Design review: a nanobody against a Roadblock/LAMTOR2 domain protein from Caldivirga

The target is a Roadblock/LAMTOR2 domain-containing protein from an unclassified Caldivirga, and the binder is a 125-residue nanobody. Every structure and every outcome described here is computed by a prediction model; none has been measured in an assay. Residues are numbered sequentially along each chain.

Target sequence: MSKSGLMVRLRELVDSYLRDVGGDVLGIIITNDEGLPIMYRTLIDLDVNAISALYTLAANQLKGLGLKTRLGDVEYMLVSYSGYVLYAERLYGDLTLIAVAGKDASIGIVMYVTGKYAERFNESLRSMKTG

Starting binder sequence: QVQLVESGGGLVQTGGSLRLSCAASGRISSNSLIGWFRQAPGKEREFVSSIDLRGGNTFYANSVKGRFTISRDNAKNTVYLQMNSLKAEDTAVYYCAAGEDEIYFVPFSLFYDYWGQGTQVTVSS

This is the structural model for those sequences.
Amino acid sequence: MSKSGLMVRLRELVDSYLRDVGGDVLGIIITNDEGLPIMYRTLIDLDVNAISALYTLAANQLKGLGLKTRLGDVEYMLVSYSGYVLYAERLYGDLTLIAVAGKDASIGIVMYVTGKYAERFNESLRSMKTG
Amino acid sequence: QVQLVESGGGLVQTGGSLRLSCAASGRISSNSLIGWFRQAPGKEREFVSSIDLRGGNTFYANSVKGRFTISRDNAKNTVYLQMNSLKAEDTAVYYCAAGEDEIYFVPFSLFYDYWGQGTQVTVSS
Repeated sequence: MSKSGLMVRLRELVDSYLRDVGGDVLGIIITNDEGLPIMYRTLIDLDVNAISALYTLAANQLKGLGLKTRLGDVEYMLVSYSGYVLYAERLYGDLTLIAVAGKDASIGIVMYVTGKYAERFNESLRSMKTG
Repeated sequence: QVQLVESGGGLVQTGGSLRLSCAASGRISSNSLIGWFRQAPGKEREFVSSIDLRGGNTFYANSVKGRFTISRDNAKNTVYLQMNSLKAEDTAVYYCAAGEDEIYFVPFSLFYDYWGQGTQVTVSS
């Protein structure tokens, strides 16, 4: 896939996702398992580095909990803060999609639309190479 | 068009420090992601660090975290990379790059549109 085609596809994918989620999602971040955001777009001022890093620390603790108690793997995480909702869903490999939604967001819509798009993000991201 | 010019490279001993500068000429978008990549002989180019100019978010490759600091001087249209505790593995040509997109692709060189010519950093034992 050419650089131009991949860039167009990723822009269209992100725009389509944000449209389909209906304005409920104010930022999308894809982070690796080290807490580095590898892709993001925000519609409001967000501390993307802090969100990615602190999410990764929290996710590691929940992973440990699941292993020690034999509850299994973490599939998603939903955190309701006083001002915002954070929804995180695993992508392929060690990547995670993090959506930051407004306090009044329809959580069902956020989870459904994010899950619907996860495979499309996976397909596009598998072809990308760091460096 | 944006032109990027790196400076500050050189020869330094292990444990030493260097500060790289990336001066941007021309129009630089407030949505730009400005970053540093490096390439050692025989190796692929790798991501080092970047800063988004809109939000001021800074990012680092794990191999340089804690040792390198990226910063900007808005008045001088310049981005800096302070490199401390240098190791032999840091020897490379360092390139400044800029991407102008509302979607930021942090470690992916393919998505940076403008590139400097590079500055050599050599860390000797």

The starting design lays its long CDR3 along one target strand, residues Ile38 to Thr42, with the helix from Lys3 to Val14 on one side. Binder Val106 and Tyr104 pair backbone to backbone with target Ile38 and Tyr40. Binder Phe111 sits among target Leu6, Met7, Leu10 and Met128, while binder Asp101, Glu102 and Asp113 form salt bridges with target Arg11, Arg41 and Lys3. CDR2 covers the other end: binder Phe59 packs against target Leu36, Pro37, Tyr40, Val48 and Asn49, and binder Asn57 bonds to the backbone of Val48. Each candidate below is compared with the current lead, which at first is this design.

The F59N/Y104K/F111L/D113Y candidate, set against the current lead, is predicted to be a far weaker binder of the target, so the lead stays. In the lead, Phe59 and Phe111 fill the two greasy patches described above, Tyr104 pairs with target Tyr40, and Asp113 holds target Lys3. The model finds no reliable placement for the four replacements. Losing the negative charge opposite Lys3 may contribute, but nothing here separates the four.

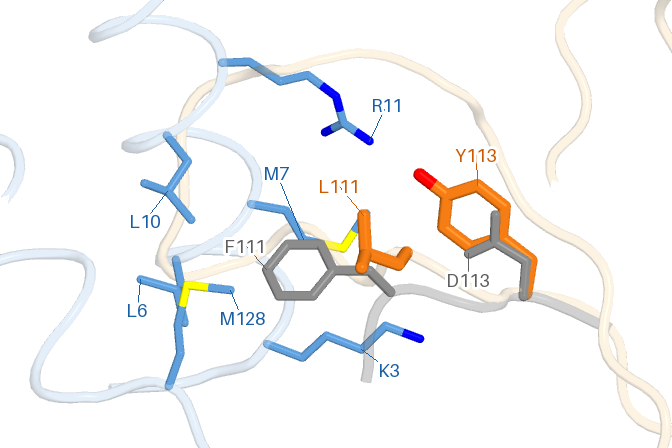
F111L and D113Y laid onto the earlier design's pose, near target Lys3, Leu6, Met7, Leu10, Arg11 and Met128; old side chains are gray, new ones orange and target residues blue. In every panel, a dashed line is a polar contact in that particular model; the text follows the consensus of the predictions, so the two can differ.

Predicted binding strength for the Y104K candidate is higher than for the current lead, and it becomes the new lead. Position 104 is in CDR3, beside target Tyr40, and lysine keeps both the backbone pairing and the packing there. Elsewhere, binder Asn57 gains side-chain hydrogen bonds to the backbone of target Leu46 and Asn49, while binder Phe59 loses target Leu36. The contacts at 104 itself hardly change, so they do not explain the gain.

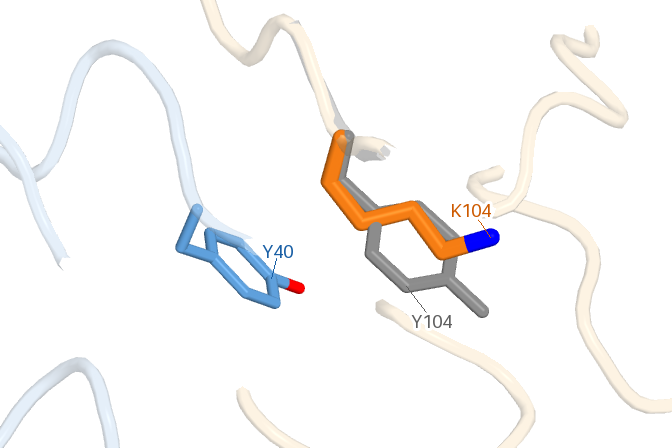
Y104K beside target Tyr40.

Scoring E102D/F105V suggests better binding to the target, and the pair is carried forward. Glu102 in the lead makes only slight contact with target Tyr40 and Arg41; Asp102 packs against Arg41. Phe105 touches target Leu10, Met39 and Met128, whereas Val105 keeps only Met128. Binder Asp101 picks up target Met7 and binder Ile103 picks up Leu10, but binder Phe37 and Pro107 lose contacts near target Thr130 and Gly131. Both replacements keep the character of the old residue, acidic at 102 and apolar at 105, which may be why the site accepts them. Which one brings the gain is unresolved.

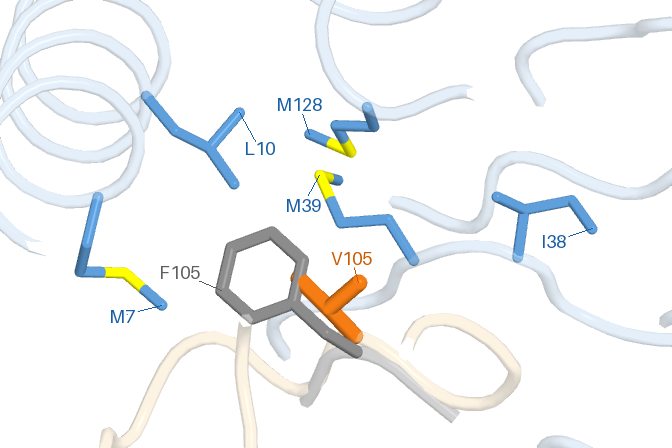
F105V near target Met7, Leu10, Ile38, Met39 and Met128.

If V106I/L110E is tested, it should come out about level with the current lead, which therefore stays. Ile106 repeats everything Val106 does: packing on target Pro37 and Tyr40, and backbone pairing with Ile38. Glu110, like Leu110, rests against target Lys3. Binder Asn62 loses its contact with target Glu34. With the contacts at both positions preserved, a level result is unsurprising.

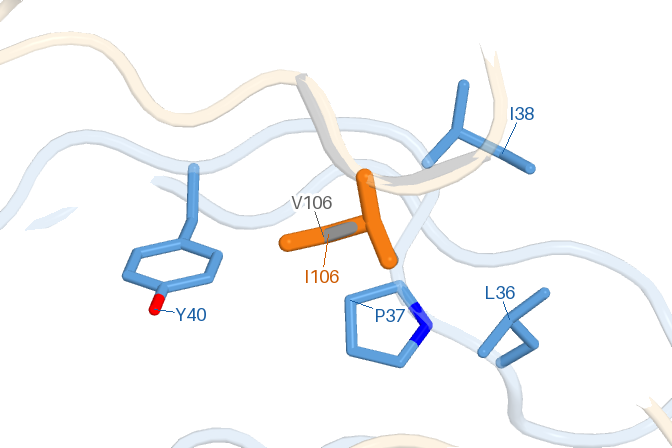
V106I near target Leu36, Pro37, Ile38 and Tyr40.

The I103L/F108Q candidate is predicted to be a far weaker binder than the current lead and is not carried forward. Ile103 packs on target Leu10, Arg11, Val14, Met39 and Arg41; Leu103 keeps Leu10, Val14 and Met39 but drops both arginines. Phe108 covers target Ile38, Met128 and Lys129, and Gln108 keeps only Met128. Binder Val105 gains Met39 and binder Phe111 gains Leu10. Replacing an aromatic ring with a polar side chain at 108 may cost something, but the pair is not separated.

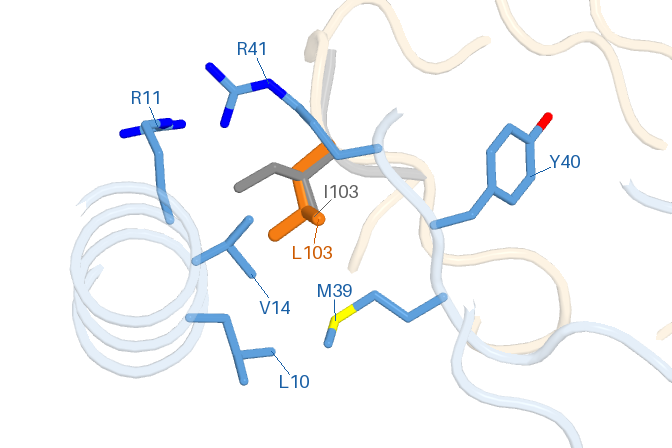
I103L near target Leu10, Arg11, Val14, Met39, Tyr40 and Arg41.

Predicted binding strength for the K104R/V105I/Y112I/D113I candidate is far lower than for the current lead, which stays. In the lead, Lys104 pairs with target Tyr40, Val105 packs on Met128, Tyr112 only grazes Lys3, and Asp113 forms a salt bridge with Lys3. None of the replacements has a dependable modelled position. Isoleucine at 113 cannot answer the lysine's charge, which may be part of the problem; the other three remain possible causes.

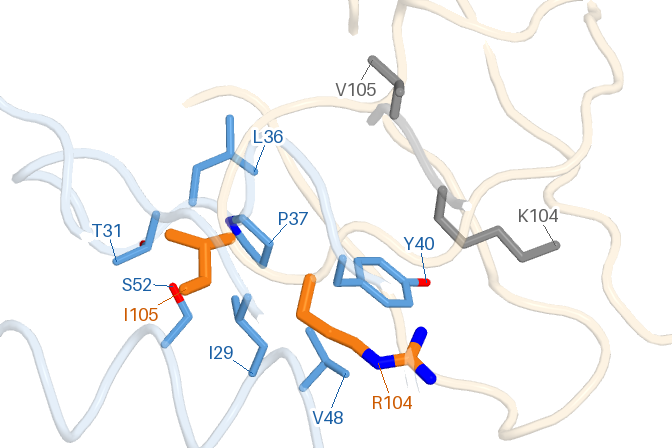
V105I and K104R laid onto the earlier design's pose, with target Leu36, Pro37, Tyr40 and Val48 among the residues drawn.

Scoring L110E suggests essentially unchanged binding to the target, and the lead is kept. Leu110 lies against target Lys3 near the end of CDR3. Glu110 turns instead to target Lys129, packing on it and forming a salt bridge. Swapping a greasy contact for a charged one appears to break even in this lysine-rich corner.

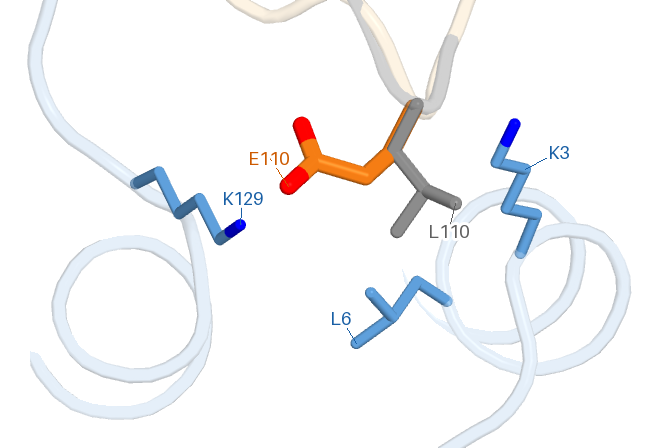
L110E near target Lys3, Leu6 and Lys129.

If N57H/V105A is tested, it should come out far behind the current lead, so it is dropped. Asn57, in CDR2, bonds through its side chain to the backbone of target Leu46, Val48 and Asn49. His57 keeps only Leu46 of these and adds a bond to Asp45. Val105 packs on target Met128, while Ala105 makes only passing contact with Ile38 and Met39. Binder Phe47 also loses target Leu36, and binder Ile103 loses Leu10, despite scattered new contacts elsewhere. Alanine offers less apolar surface, which may hurt, but the histidine could equally be responsible.

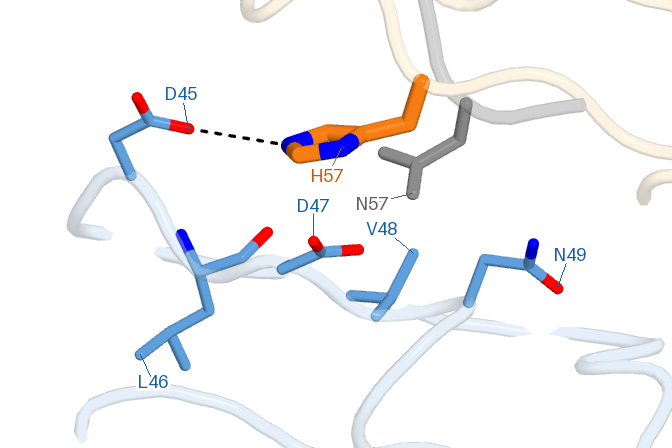
N57H near target Asp45, Leu46, Asp47, Val48 and Asn49.

The G99H/V106I candidate, set against the current lead, is predicted to bind about equally well, and the lead stays. Gly99, at the start of CDR3, has no lasting contact with the target, and His99 only grazes target Met7. Ile106 again reproduces Val106's contacts with Pro37, Ile38 and Tyr40. So little changes at the interface that a level result is to be expected.

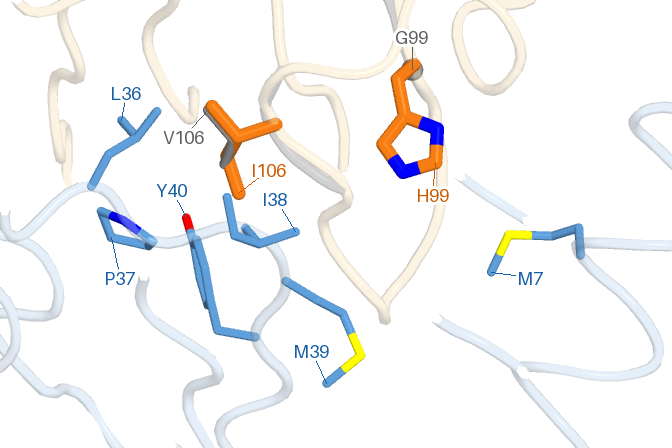
V106I and G99H near target Met7, Leu36, Pro37, Ile38, Met39 and Tyr40.

Predicted binding strength for the D52A/R54K/F111D/Y112D candidate is far lower than for the current lead, which is retained. In CDR2, Asp52 bonds to target Tyr40 and Arg54 to the backbone of Thr42. In CDR3, Phe111 packs on target Leu6, Met7 and Met128, and Tyr112 sits at the edge of Lys3. The model cannot place the replacements with confidence. Putting a charged aspartate among the apolar residues around 111 is a likely contributor, though not an isolated one.

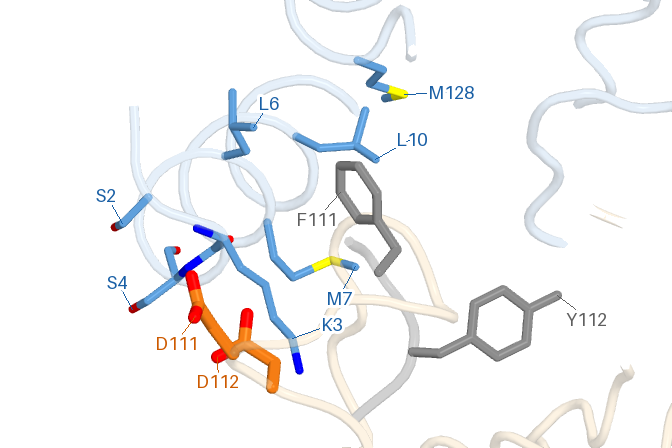
F111D and Y112D laid onto the earlier design's pose, near target Lys3, Leu6, Met7, Leu10 and Met128.

Scoring L33V/T58R/F59L/F111L suggests far poorer binding to the target, and the lead does not change. Leu33 and Thr58 make only light contact, with target Tyr40 and Asn49 respectively. Phe59 packs on Pro37, Tyr40, Val48 and Asn49, and Phe111 on Leu6, Met7 and Met128. No trustworthy arrangement emerges for the new side chains. Leucine stays apolar at 59 and 111 but gives up the aromatic ring, and that may matter at either position.

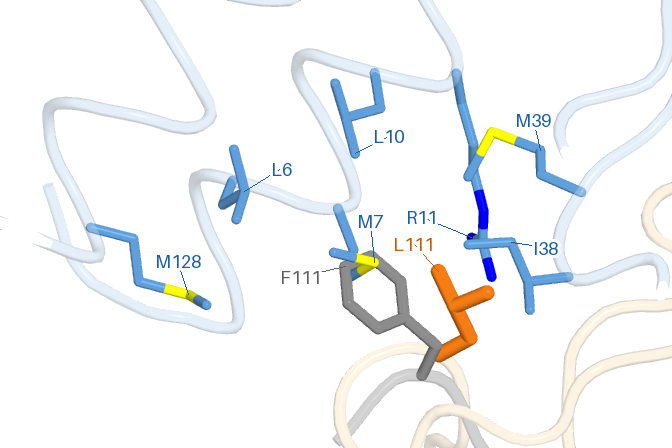
F111L near target Leu6, Met7, Leu10, Met39 and Met128.

If R54L/N57T/I103V/V105I is tested, it should come out far behind the current lead, which stays. Arg54 bonds to the backbone of target Thr42; Leu54 has no lasting contact. Asn57 loses its backbone bonds, and Thr57 only brushes Asn49. Val103 gives up Leu10 but keeps the rest of isoleucine's contacts, and Ile105 moves from Met128 to Met7 and Met39. Leucine at 54 cannot form a side-chain hydrogen bond, so a weakened polar grip in CDR2 may explain part of the drop.

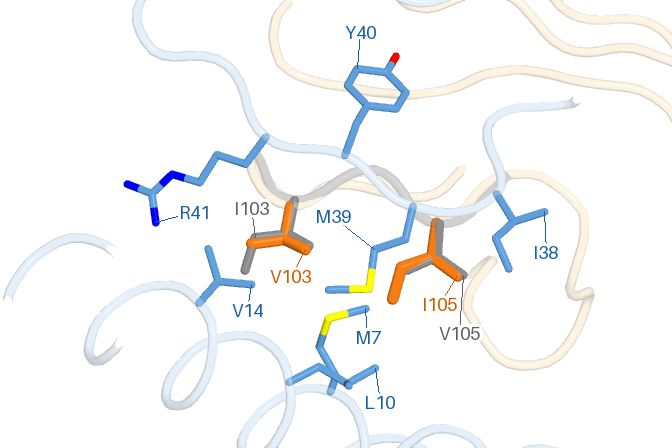
I103V and V105I near target Met7, Leu10, Val14, Ile38, Met39, Tyr40 and Arg41.

The P107Y candidate is predicted to bind about as well as the current lead, which is kept. Both Pro107 and Tyr107 pack on target Leu36 and Ile38. Nearby, the backbone of binder Thr58 gains a hydrogen bond to target Asn49, while binder Asn57 loses its bond to that residue's backbone and its packing on Asp47, and binder Phe47 loses Leu36. These small gains and losses may simply offset one another.

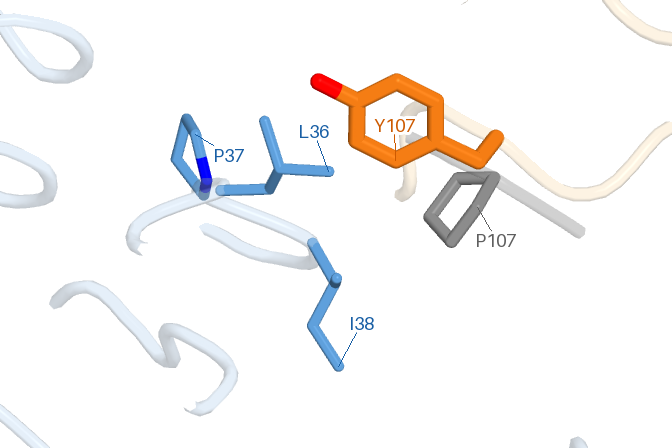
P107Y near target Leu36, Pro37 and Ile38.

Predicted binding strength for the T58Y/D102T/I103L/F108L candidate is far lower than for the current lead, so it is set aside. Thr58 barely meets target Asn49, and Asp102 packs on Arg41. Ile103 reaches Leu10, Arg11, Val14, Met39 and Arg41, and Phe108 covers Ile38, Met128 and Lys129. The replacements have no settled modelled pose. Threonine removes the negative charge beside Arg41, one plausible cause among four.

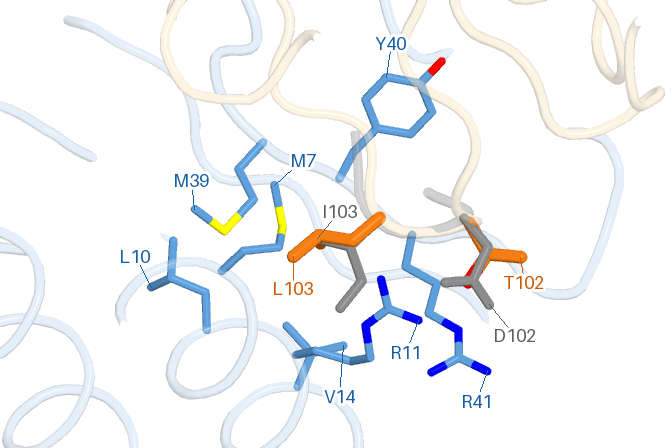
I103L and D102T near target Met7, Leu10, Arg11, Val14, Met39, Tyr40 and Arg41.

Scoring I103L/P107Y/F108Q/L110E suggests better binding to the target, and this candidate becomes the new lead. Leu103 and Gln108 show the same reduced contacts as when they were tried as a pair, so those losses alone do not settle the outcome. Tyr107 keeps target Leu36 and Ile38, and Glu110 packs on Lys3 while its backbone bonds to the same residue. Away from the replacements, binder Arg54 gains a salt bridge with target Asp45 plus packing and a backbone-directed bond at Leu43. That added charge pairing may help. P107Y and L110E were each level alone, so the gain belongs to the combination.

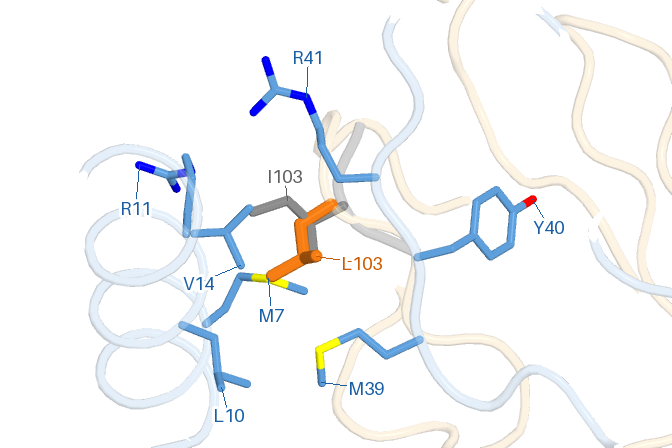
I103L near target Met7, Leu10, Arg11, Val14, Met39, Tyr40 and Arg41.

If L33V/F59Y/Y107F/F111L is tested, it should come out far behind the current lead, which stays. Val33 still only skims target Tyr40. Tyr59 gains a hydrogen bond to Tyr40 but loses Val48, and Phe107 spreads onto Lys129, Thr130 and Gly131. Leu111 keeps Leu6 and Met7 but loses Leu10 and Met128. Binder Arg54 also lets go of Leu43, although binder Asp101 and Asp113 gain salt bridges with Lys3. The smaller side chain at 111 may leave its patch underfilled, but the four are not separated.

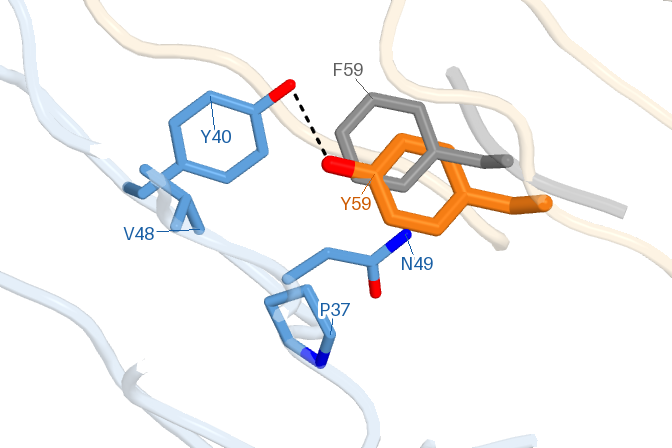
F59Y near target Pro37, Tyr40, Val48 and Asn49.

The F59V candidate, set against the current lead, is predicted to be a far weaker binder of the target, and the lead is unchanged. Phe59 packs on target Pro37, Tyr40, Val48 and Asn49; Val59 holds only Pro37. Binder Phe111 also loses Met128, while binder Asn57 regains packing on Asp47. As the only replacement, F59V ties the drop to this position, probably because valine is too small to cover the patch.

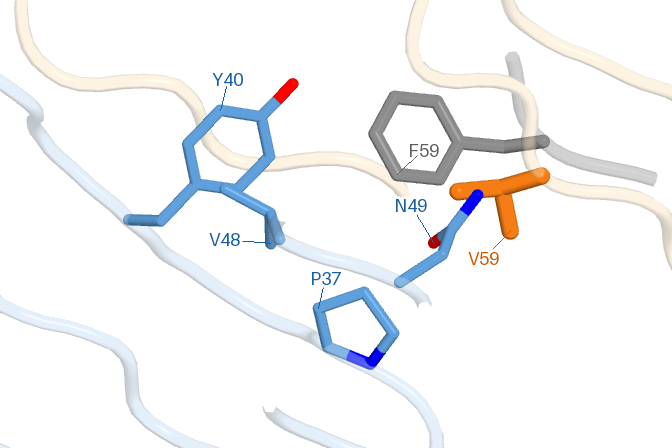
F59V near target Pro37, Tyr40, Val48 and Asn49.

The best design overall is therefore the I103L/P107Y/F108Q/L110E candidate, which also carries Y104K and E102D/F105V. It is predicted to bind far better than the starting design, and all seven of its changes lie in CDR3.

Final binder sequence: QVQLVESGGGLVQTGGSLRLSCAASGRISSNSLIGWFRQAPGKEREFVSSIDLRGGNTFYANSVKGRFTISRDNAKNTVYLQMNSLKAEDTAVYYCAAGEDDLKVVYQSEFYDYWGQGTQVTVSS

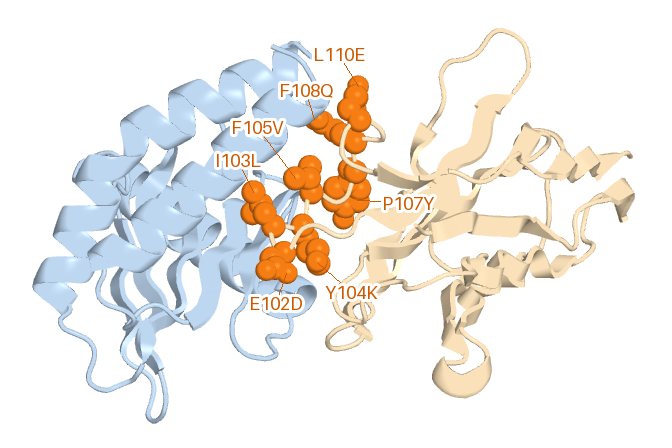
The whole final complex, with the target in pale blue, the binder in pale orange and the side chains that differ from the start as orange spheres.

For this target, the predictions favor a binder that fills two apolar patches and surrounds them with well-placed polar and charged groups. The clearest lesson is position 59, which wants phenylalanine against target Pro37, Tyr40, Val48 and Asn49: valine alone brings a large predicted loss, and asparagine, leucine and tyrosine all appear in losing groups. Position 111 also seems to want phenylalanine, against Leu6, Met7, Leu10 and Met128; leucine and aspartate fared badly there, though always in company. In CDR2, the predictions favor keeping Asn57 for the backbone around Leu46 to Val48, and Arg54 for Thr42, Leu43 and Asp45, with the same caution about grouped changes.

Along CDR3, lysine at 104 is favored on its own evidence. Aspartate at 102, near Arg41, and valine at 105 arrived together in a better design, and later departures from either came only in losing groups. Position 106 needs a modest apolar side chain, with valine and isoleucine looking interchangeable. Positions 107 and 110 are tolerant: proline or tyrosine, and leucine or glutamate, come out level when swapped singly. Leucine at 103 and glutamine at 108 depend on their surroundings, losing as a pair but winning alongside Tyr107 and Glu110, so they are best kept as a set. What to avoid is shrinking Phe59, placing charge at 111, or giving up the acidic residue at 113 near Lys3 without testing that change alone.